Scientist: A phenylalanine sits at one edge of a largely acidic site on our target, a MafI family immunity protein from Actinomycetes.

The target sequence is: MEPDYFMWVAAELRELASRLRGRLSDSAERLVEEYVSVNELGLALESLVDALAEAEQPVSADERATMLALANPMGLQDEVTRALAFCPLP

The starting minibinder, 66 residues long, is: SSERERERRGYALIRVLRKYGRVLVAAVEARESGDEQTYRKLERLIDFLKDAIEAAEREFERAARQ

The predicted pose of the binder on its target:
């Protein structure tokens, strides 16, 4: 895996978590960062979408597209799609 | 509906169990490589996930009785 790709995914996950701040609890935000800090980017993405699904938070079409673009190279498209089914559109 | 809630809780339990398994593998890898700092972080994640599994099991059982 190229270092630029890995760094780009981590940056995208941190930016996504920042955008979702009002929809994620403080503990959910910390958990996502803990997974990123141990290079478990797939677990970070799963943890982020699971937190949104558990709280049934609204997730926009653009946000879904971003999450799925991150999920696909990591083989998580089905997992993310399943979790997002519990999130309404805004 | 109670059926949709049962499905939701079932998927939540499956997801937390998958995370637990992945973190266990990561912890073994960190220990084998001598990465003590990462291993300690993963140990805390393992402890958190054990509690999260118990909570998810309780929610699943509650939904299954509806």
């Amino acid at each position: 895996m190229e270092p630029d790709y890995f760094m780009w995914v981590a940056a995208e996950l941190r930016e996504l978590a920042s955008r979702l701040r009002g929809r994620l609890s403080d503990s959910a935000e910390r958990l996502v960062e803990e997974y990123v800090s141990v290079n478990e980017l797939g677990l970070a993405l799963e943890s982020l979408v699971d937190a949104l699904a558990e709280a049934e938070q609204p997730v926009s079409a653009d946000e879904r597209a971003t999450m799925l673009a991150l999920a696909n190279p990591m083989g998580l498209q089905d997992e993310v799609t399943r979790a997002l089914a519990f999130c309404p559109l805004p | 509906s109670s059926e949709r809630e049962r499905e939701r809780r079932g998927y939540a339990l499956i997801r937390v169990l998958r995370k637990y398994g992945r973190v266990l593998v990561a912890a073994v890898e960190a220990r084998e490589s001598g990465d003590e700092q990462t291993y300690r972080k993963l140990e805390r994640l393992i402890d958190f996930l054990k509690d999260a599994i118990e909570a998810a099991e309780r929610e699943f059982e509650r939904a299954a009785r509806q």

How do the two fit together?

Colleague: Every structure and binding change here is a computed prediction, not a measurement. The binder's first helix runs from target Phe86 toward Leu43, pairing basic side chains with the target's acidic ones. Its second helix lies against target Leu31, Tyr35 and Val38.

Scientist: What happens if the binder takes Arg9 to Ile, Arg22 to Met, Val23 to Met and Leu42 to Phe together?

Colleague: The predicted effect is strongly negative. In the starting design, binder Arg9 and Arg22 form salt bridges with target Glu54 and Glu46, while Val23 and Leu42 lie by hydrophobic target residues. The variant has no reliable pose. Lost charge pairing or added bulk could be responsible.

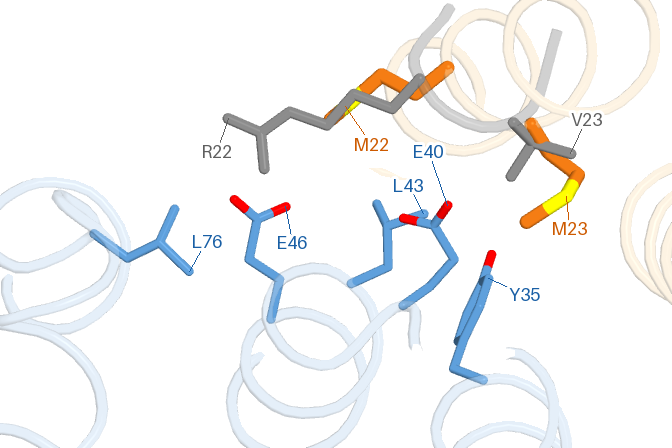
Arg22 to Met and Val23 to Met near target Tyr35, Leu43 and Glu46, with old side chains gray, new ones orange and target residues blue. In every panel, a dashed line is a polar contact in that particular model; a bond that most other predictions lack is treated as absent in the text.

Scientist: And Val23 to Glu alone, in the first helix?

Colleague: It is predicted to be very damaging. The valine only grazes target Tyr35 and Leu43, yet with glutamate the binder cannot be placed with confidence. A carboxylate probably fits poorly beside hydrophobic groups on an acidic surface.

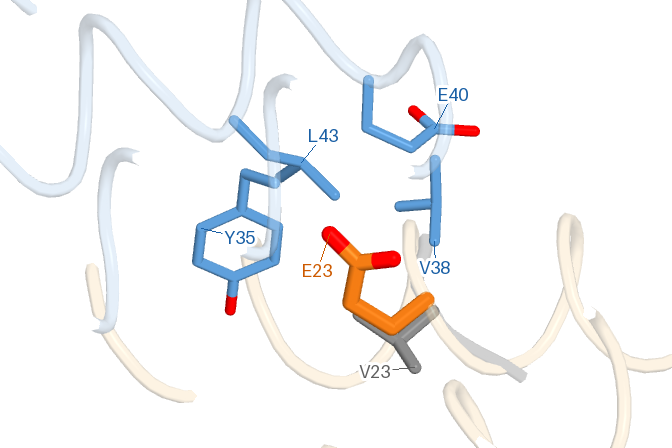
Val23 to Glu, laid onto the earlier pose, near target Tyr35, Glu40 and Leu43.

Scientist: What about Arg9 to Lys?

Colleague: That is predicted to be tolerated, with no real change, so the starting design remains the incumbent. The salt bridge to target Glu54 fades to a glancing contact, though keeping a positive charge nearby may suffice.

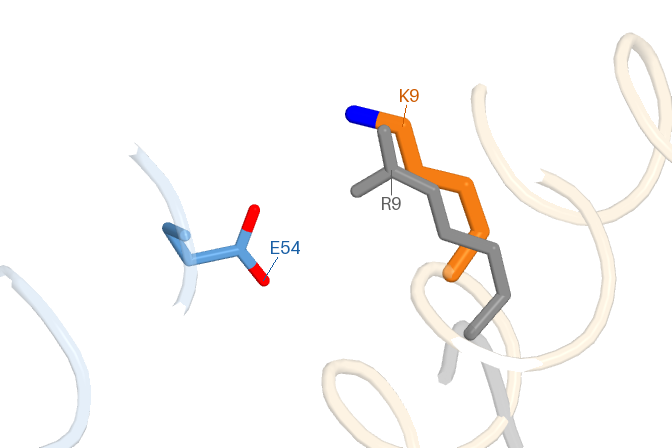
Arg9 to Lys beside target Glu54.

Scientist: How does Tyr11 to Leu fare, on the same helix?

Colleague: It is predicted to diminish binding. The tyrosine rests against target Arg82 and Phe86, whereas the leucine variant has no dependable pose. A flat ring may suit those neighbours better than a branched chain.

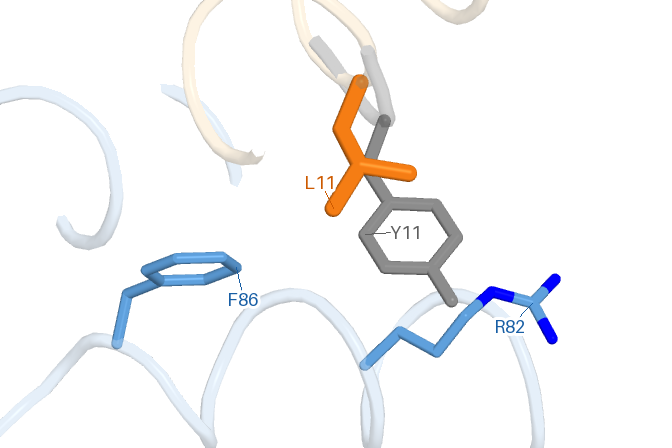
Tyr11 to Leu beside target Arg82 and Phe86.

Scientist: Suppose the binder combines Arg22 to Tyr, Leu24 to Ser, Gly34 to Asp and Glu54 to Arg?

Colleague: The set is predicted to be very harmful, and its placement is uncertain. Of these binder residues, only Arg22 steadily touches the target, at Leu43 and Glu46. Losing its salt bridge is a plausible cause, but the other substitutions could disturb the helices or their connecting loop.

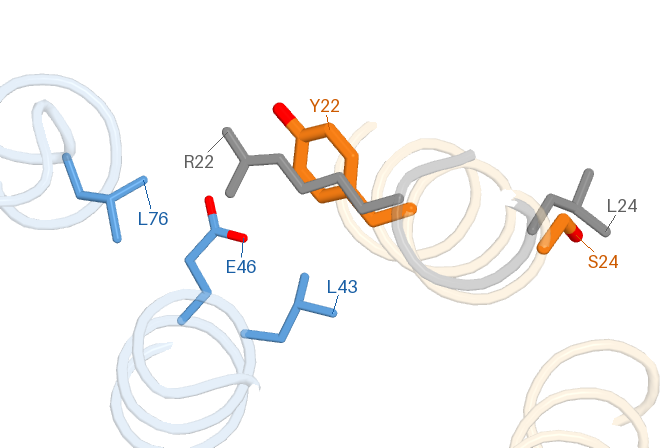
Arg22 to Tyr and Leu24 to Ser, with target Leu43, Glu46 and Leu76.

Scientist: On the second helix, what does Phe48 to Lys do?

Colleague: It is predicted to boost binding, and this variant becomes the incumbent. The phenylalanine leans on target Leu31; the lysine instead forms a salt bridge with target Glu34, which binder Leu45 now touches too. Charge pairing seems worth more here than the ring's hydrophobic contact.

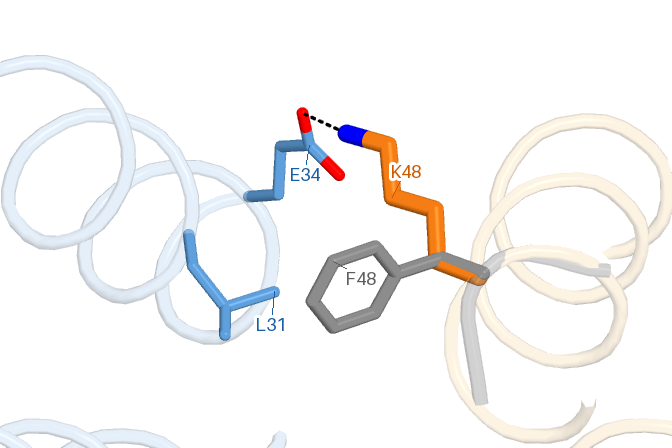
Phe48 to Lys near target Leu31 and Glu34.

Scientist: And Ala56 to Lys, further along that helix?

Colleague: The predicted effect is strongly positive, so Lys56 joins Lys48 in the incumbent. Alanine makes no lasting contact, but lysine is long enough to pair with target Glu54. Elsewhere, binder Arg15 gains a salt bridge to target Glu46 and binder Lys19 meets target Ser47, suggesting that the first helix also seats better.

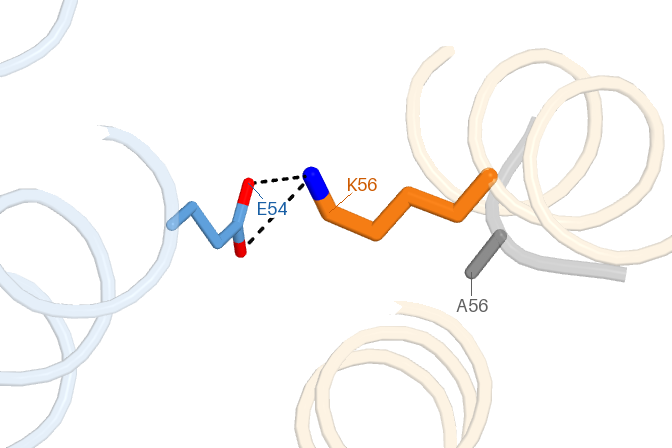
Ala56 to Lys beside target Glu54.

Scientist: What comes of Tyr11 to His?

Colleague: In this incumbent, it is predicted to diminish binding sharply. Tyrosine covers target Arg82, Ala83 and Phe86, while histidine keeps only Phe86. Binder Arg15 also loses target Glu46 and Glu79, and binder Lys19 leaves target Ser47. In this setting, the smaller ring may let the helix shift.

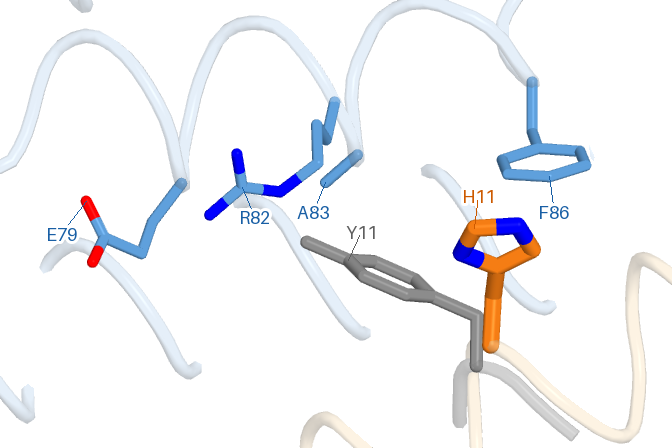
Tyr11 to His near target Arg82, Ala83 and Phe86.

Scientist: How about Glu7 to Met, one helical turn earlier?

Colleague: That is predicted to be harmful. The glutamate lies against target Phe86, and methionine, although hydrophobic, finds no steady partner. Binder Arg4 also loses its hydrogen bond to the backbone of target Ala85, so this end of the helix may loosen.

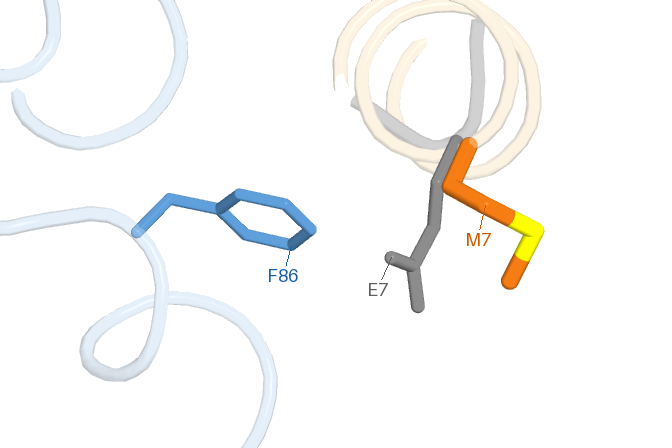
Glu7 to Met near target Phe86.

Scientist: What does Leu45 to Ile do on the second helix?

Colleague: It is predicted to be advantageous and is carried forward. Isoleucine keeps leucine's contacts with target Glu34 and Tyr35 and adds target Leu31. Branching closer to the backbone apparently fits the same hydrophobic volume more neatly into this patch.

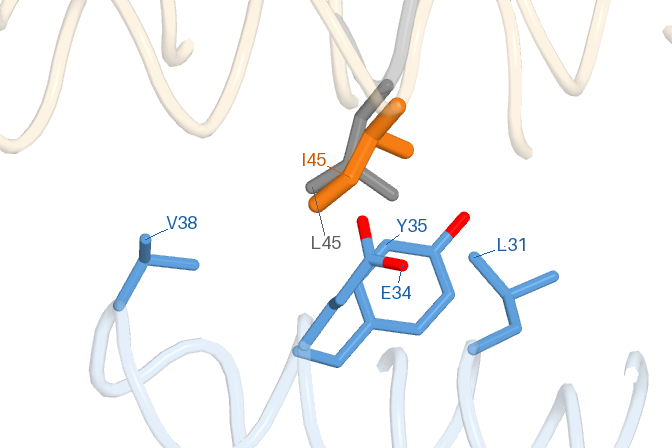
Leu45 to Ile among target Leu31, Glu34 and Tyr35.

Scientist: And Lys19 to Arg, on the first?

Colleague: The substitution is predicted to be harmless but brings no gain, so the incumbent keeps lysine. Both side chains touch target Leu43 and Ser47 and pair with target Asp50. Arginine's extra packing against that aspartate seems to add little.

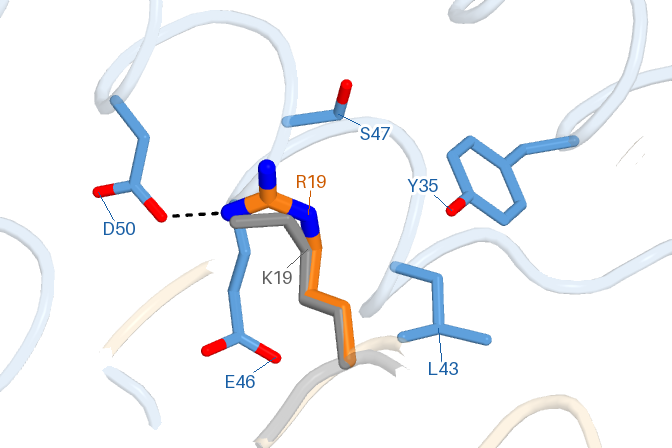
Lys19 to Arg near target Leu43, Ser47 and Asp50.

Scientist: What is the outcome for Glu7 to Lys?

Colleague: Its predicted effect is negative. Lysine only brushes target Phe86, binder Tyr11 loses target Arg82 and Ala83, and binder Arg9 loses its bridge to target Glu54. Even against an acidic target, positive charge appears to need a well-placed partner.

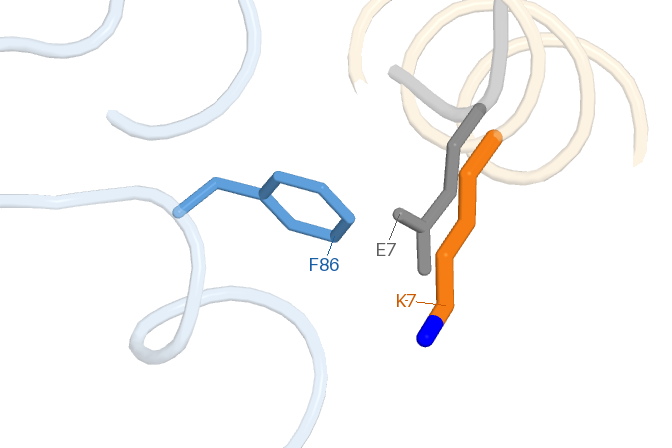
Glu7 to Lys near target Phe86.

Scientist: Take Glu7 to Leu, Arg22 to Tyr, Arg44 to Pro and Ile45 to Phe together. What then?

Colleague: They are predicted to be highly damaging. Binder Leu7 hardly reaches target Phe86, and binder Tyr22 trades the bridge to target Glu46 for a hydrogen bond to target Glu40. Binder Phe45 adds target Val38 to its contacts, while the proline beside it, with no steady target contact, may strain the second helix. No single substitution can be blamed.

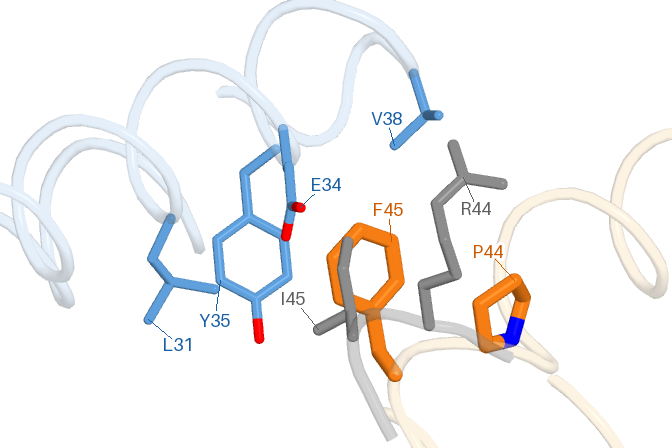
Ile45 to Phe and Arg44 to Pro, with target Leu31, Glu34, Tyr35 and Val38.

Scientist: What about Glu5 to Asp, Tyr11 to His, Val25 to Gly and Glu59 to Arg?

Colleague: This combination is predicted to be helpful, and all four enter the incumbent. Binder Glu59 sits near the like charge of target Glu54, and arginine turns that into a salt bridge. This is a plausible source of the gain, though no variant isolates it. Binder positions 5 and 25 make no steady contact before or after. Binder His11 now touches target Arg82, Ala83 and Phe86, so its earlier cost seems to depend on the surrounding sequence.

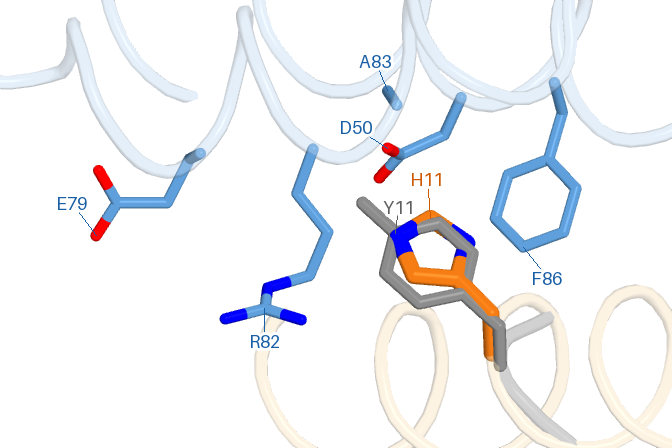
Tyr11 to His with target Glu79, Arg82, Ala83 and Phe86.

Scientist: How does Thr38 to Val do, early in the binder's second helix?

Colleague: It is predicted to diminish binding greatly. Either side chain rests on the target's Val38, so the local contact does not explain the drop. Binder Leu42 loses that same valine and binder His11 loses target Ala83, while binder Arg18 approaches the like charge of target Arg82, hinting at a wider shift.

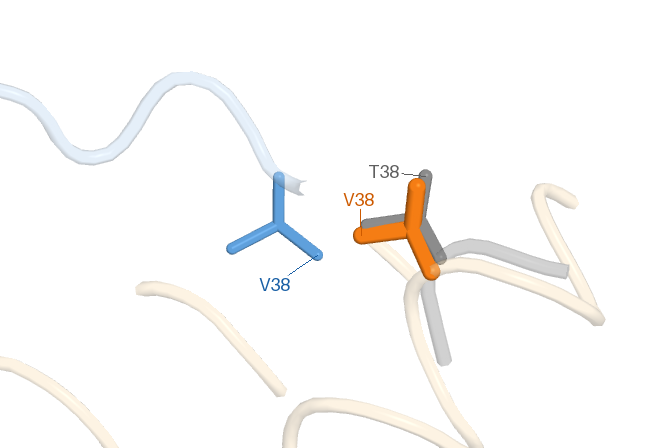
Binder Thr38 to Val beside target Val38.

Scientist: And Ile45 to Thr?

Colleague: A large negative effect is predicted, with no trustworthy pose. Isoleucine spans target Leu31, Glu34 and Tyr35. Threonine shares its branching but is smaller and polar, and probably covers that patch poorly.

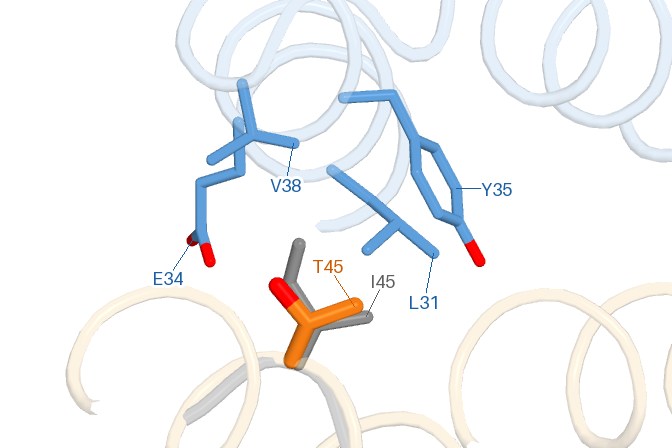
Ile45 to Thr, laid onto the earlier pose, near target Leu31, Glu34 and Tyr35.

Scientist: What follows from Arg8 to Lys, in the first helix?

Colleague: It is predicted to be damaging. Lysine keeps the salt bridge to target Glu56, the contact with target Phe86 and the hydrogen bond to the backbone of target Glu54, but no longer packs against that glutamate. Arginine's broader tip may fill this spot better.

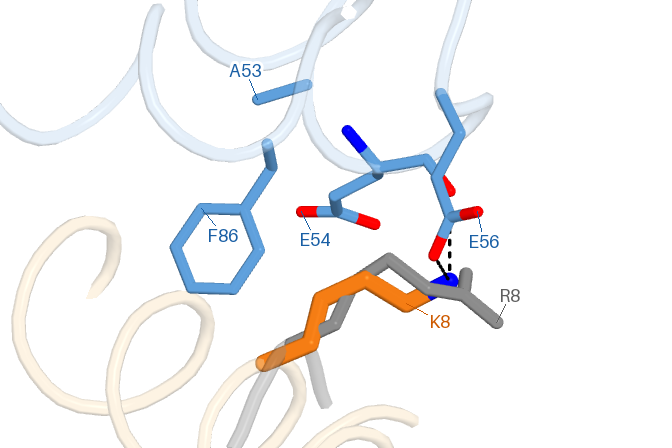
Arg8 to Lys near target Glu54, Glu56 and Phe86.

Scientist: How do Arg9 to Asn, Ala12 to Leu, Ile45 to Tyr and Lys48 to Arg fare as a group?

Colleague: They are predicted to be very harmful. In the incumbent, binder Arg9 and Ala12 meet target Glu54, and binder Ile45 and Lys48 meet target Glu34. The variant's pose is too uncertain to read, but a lost charge or crowding at binder positions 12 and 45 could contribute.

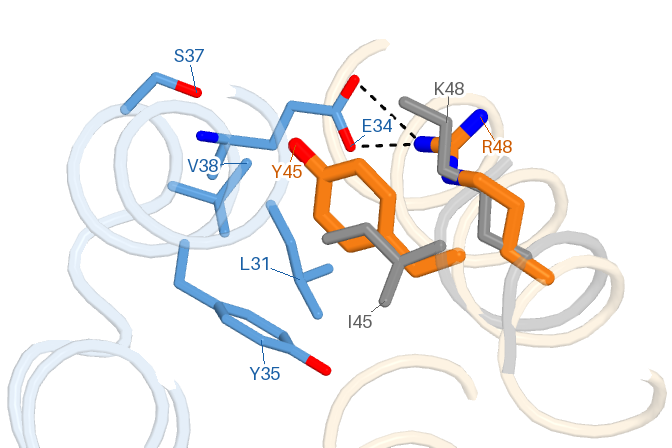
Ile45 to Tyr and Lys48 to Arg near target Leu31, Glu34 and Tyr35.

Scientist: And Glu7 to Lys, Arg22 to His, Lys41 to Phe and Ile45 to Gln?

Colleague: The predicted effect is heavily negative. Binder position 7 still just skims target Phe86. Binder His22 offers target Glu46 a hydrogen bond in place of a salt bridge, and binder Gln45 retains only target Tyr35. Binder Phe41 spreads from target Val38 onto Glu34 and Tyr35, apparently without compensating, though the separate effects are unknown.

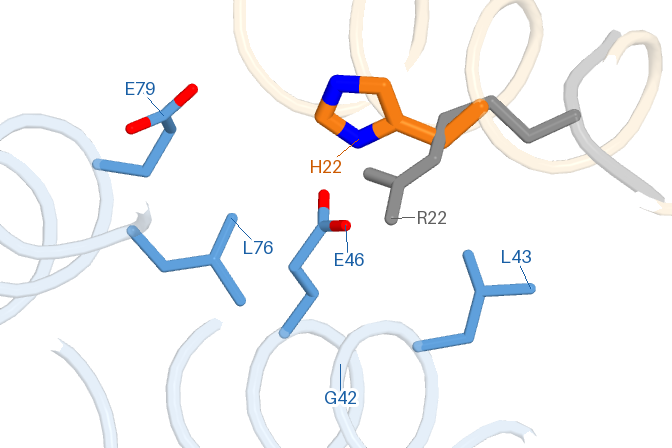
Arg22 to His near target Leu43 and Glu46.

Scientist: Which design comes out best overall?

Colleague: The incumbent carrying Glu5 to Asp, Tyr11 to His, Val25 to Gly, Leu45 to Ile, Phe48 to Lys, Ala56 to Lys and Glu59 to Arg. Together these are predicted to boost binding greatly over the start, with a confidently modelled interface.

Its sequence is: SSERDRERRGHALIRVLRKYGRVLGAAVEARESGDEQTYRKLERIIDKLKDAIEAKERRFERAARQ

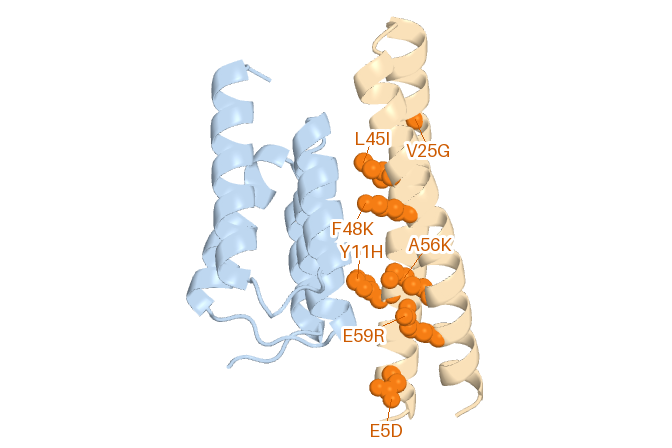
The final complex, with the target pale blue, the binder pale orange and side chains that differ from the start as orange spheres.

Scientist: So what does this target want from a binder?

Colleague: The predictions favor long, positive side chains facing its carboxylates. On the binder's first helix, Arg8 pairs with target Glu56, Arg15 and Lys19 with target Asp50, and Arg15 and Arg22 with target Glu46. On the second, Lys48 pairs with target Glu34, while Lys56 and Arg59 join the first helix's Arg9 around target Glu54.

They also favor closely fitted packing: isoleucine at binder position 45 against target Leu31 and Tyr35, threonine at binder position 38 against target Val38, and a ring at binder position 11 against target Arg82 and Phe86. That ring can be tyrosine or, in a suitable sequence, histidine.

In the binder, they argue against an acid at position 23, a small polar residue at 45, valine at 38, lysine at 8, and methionine or lysine at 7. Keeping Arg22 also looks prudent, although every variant that replaces it carries other substitutions too.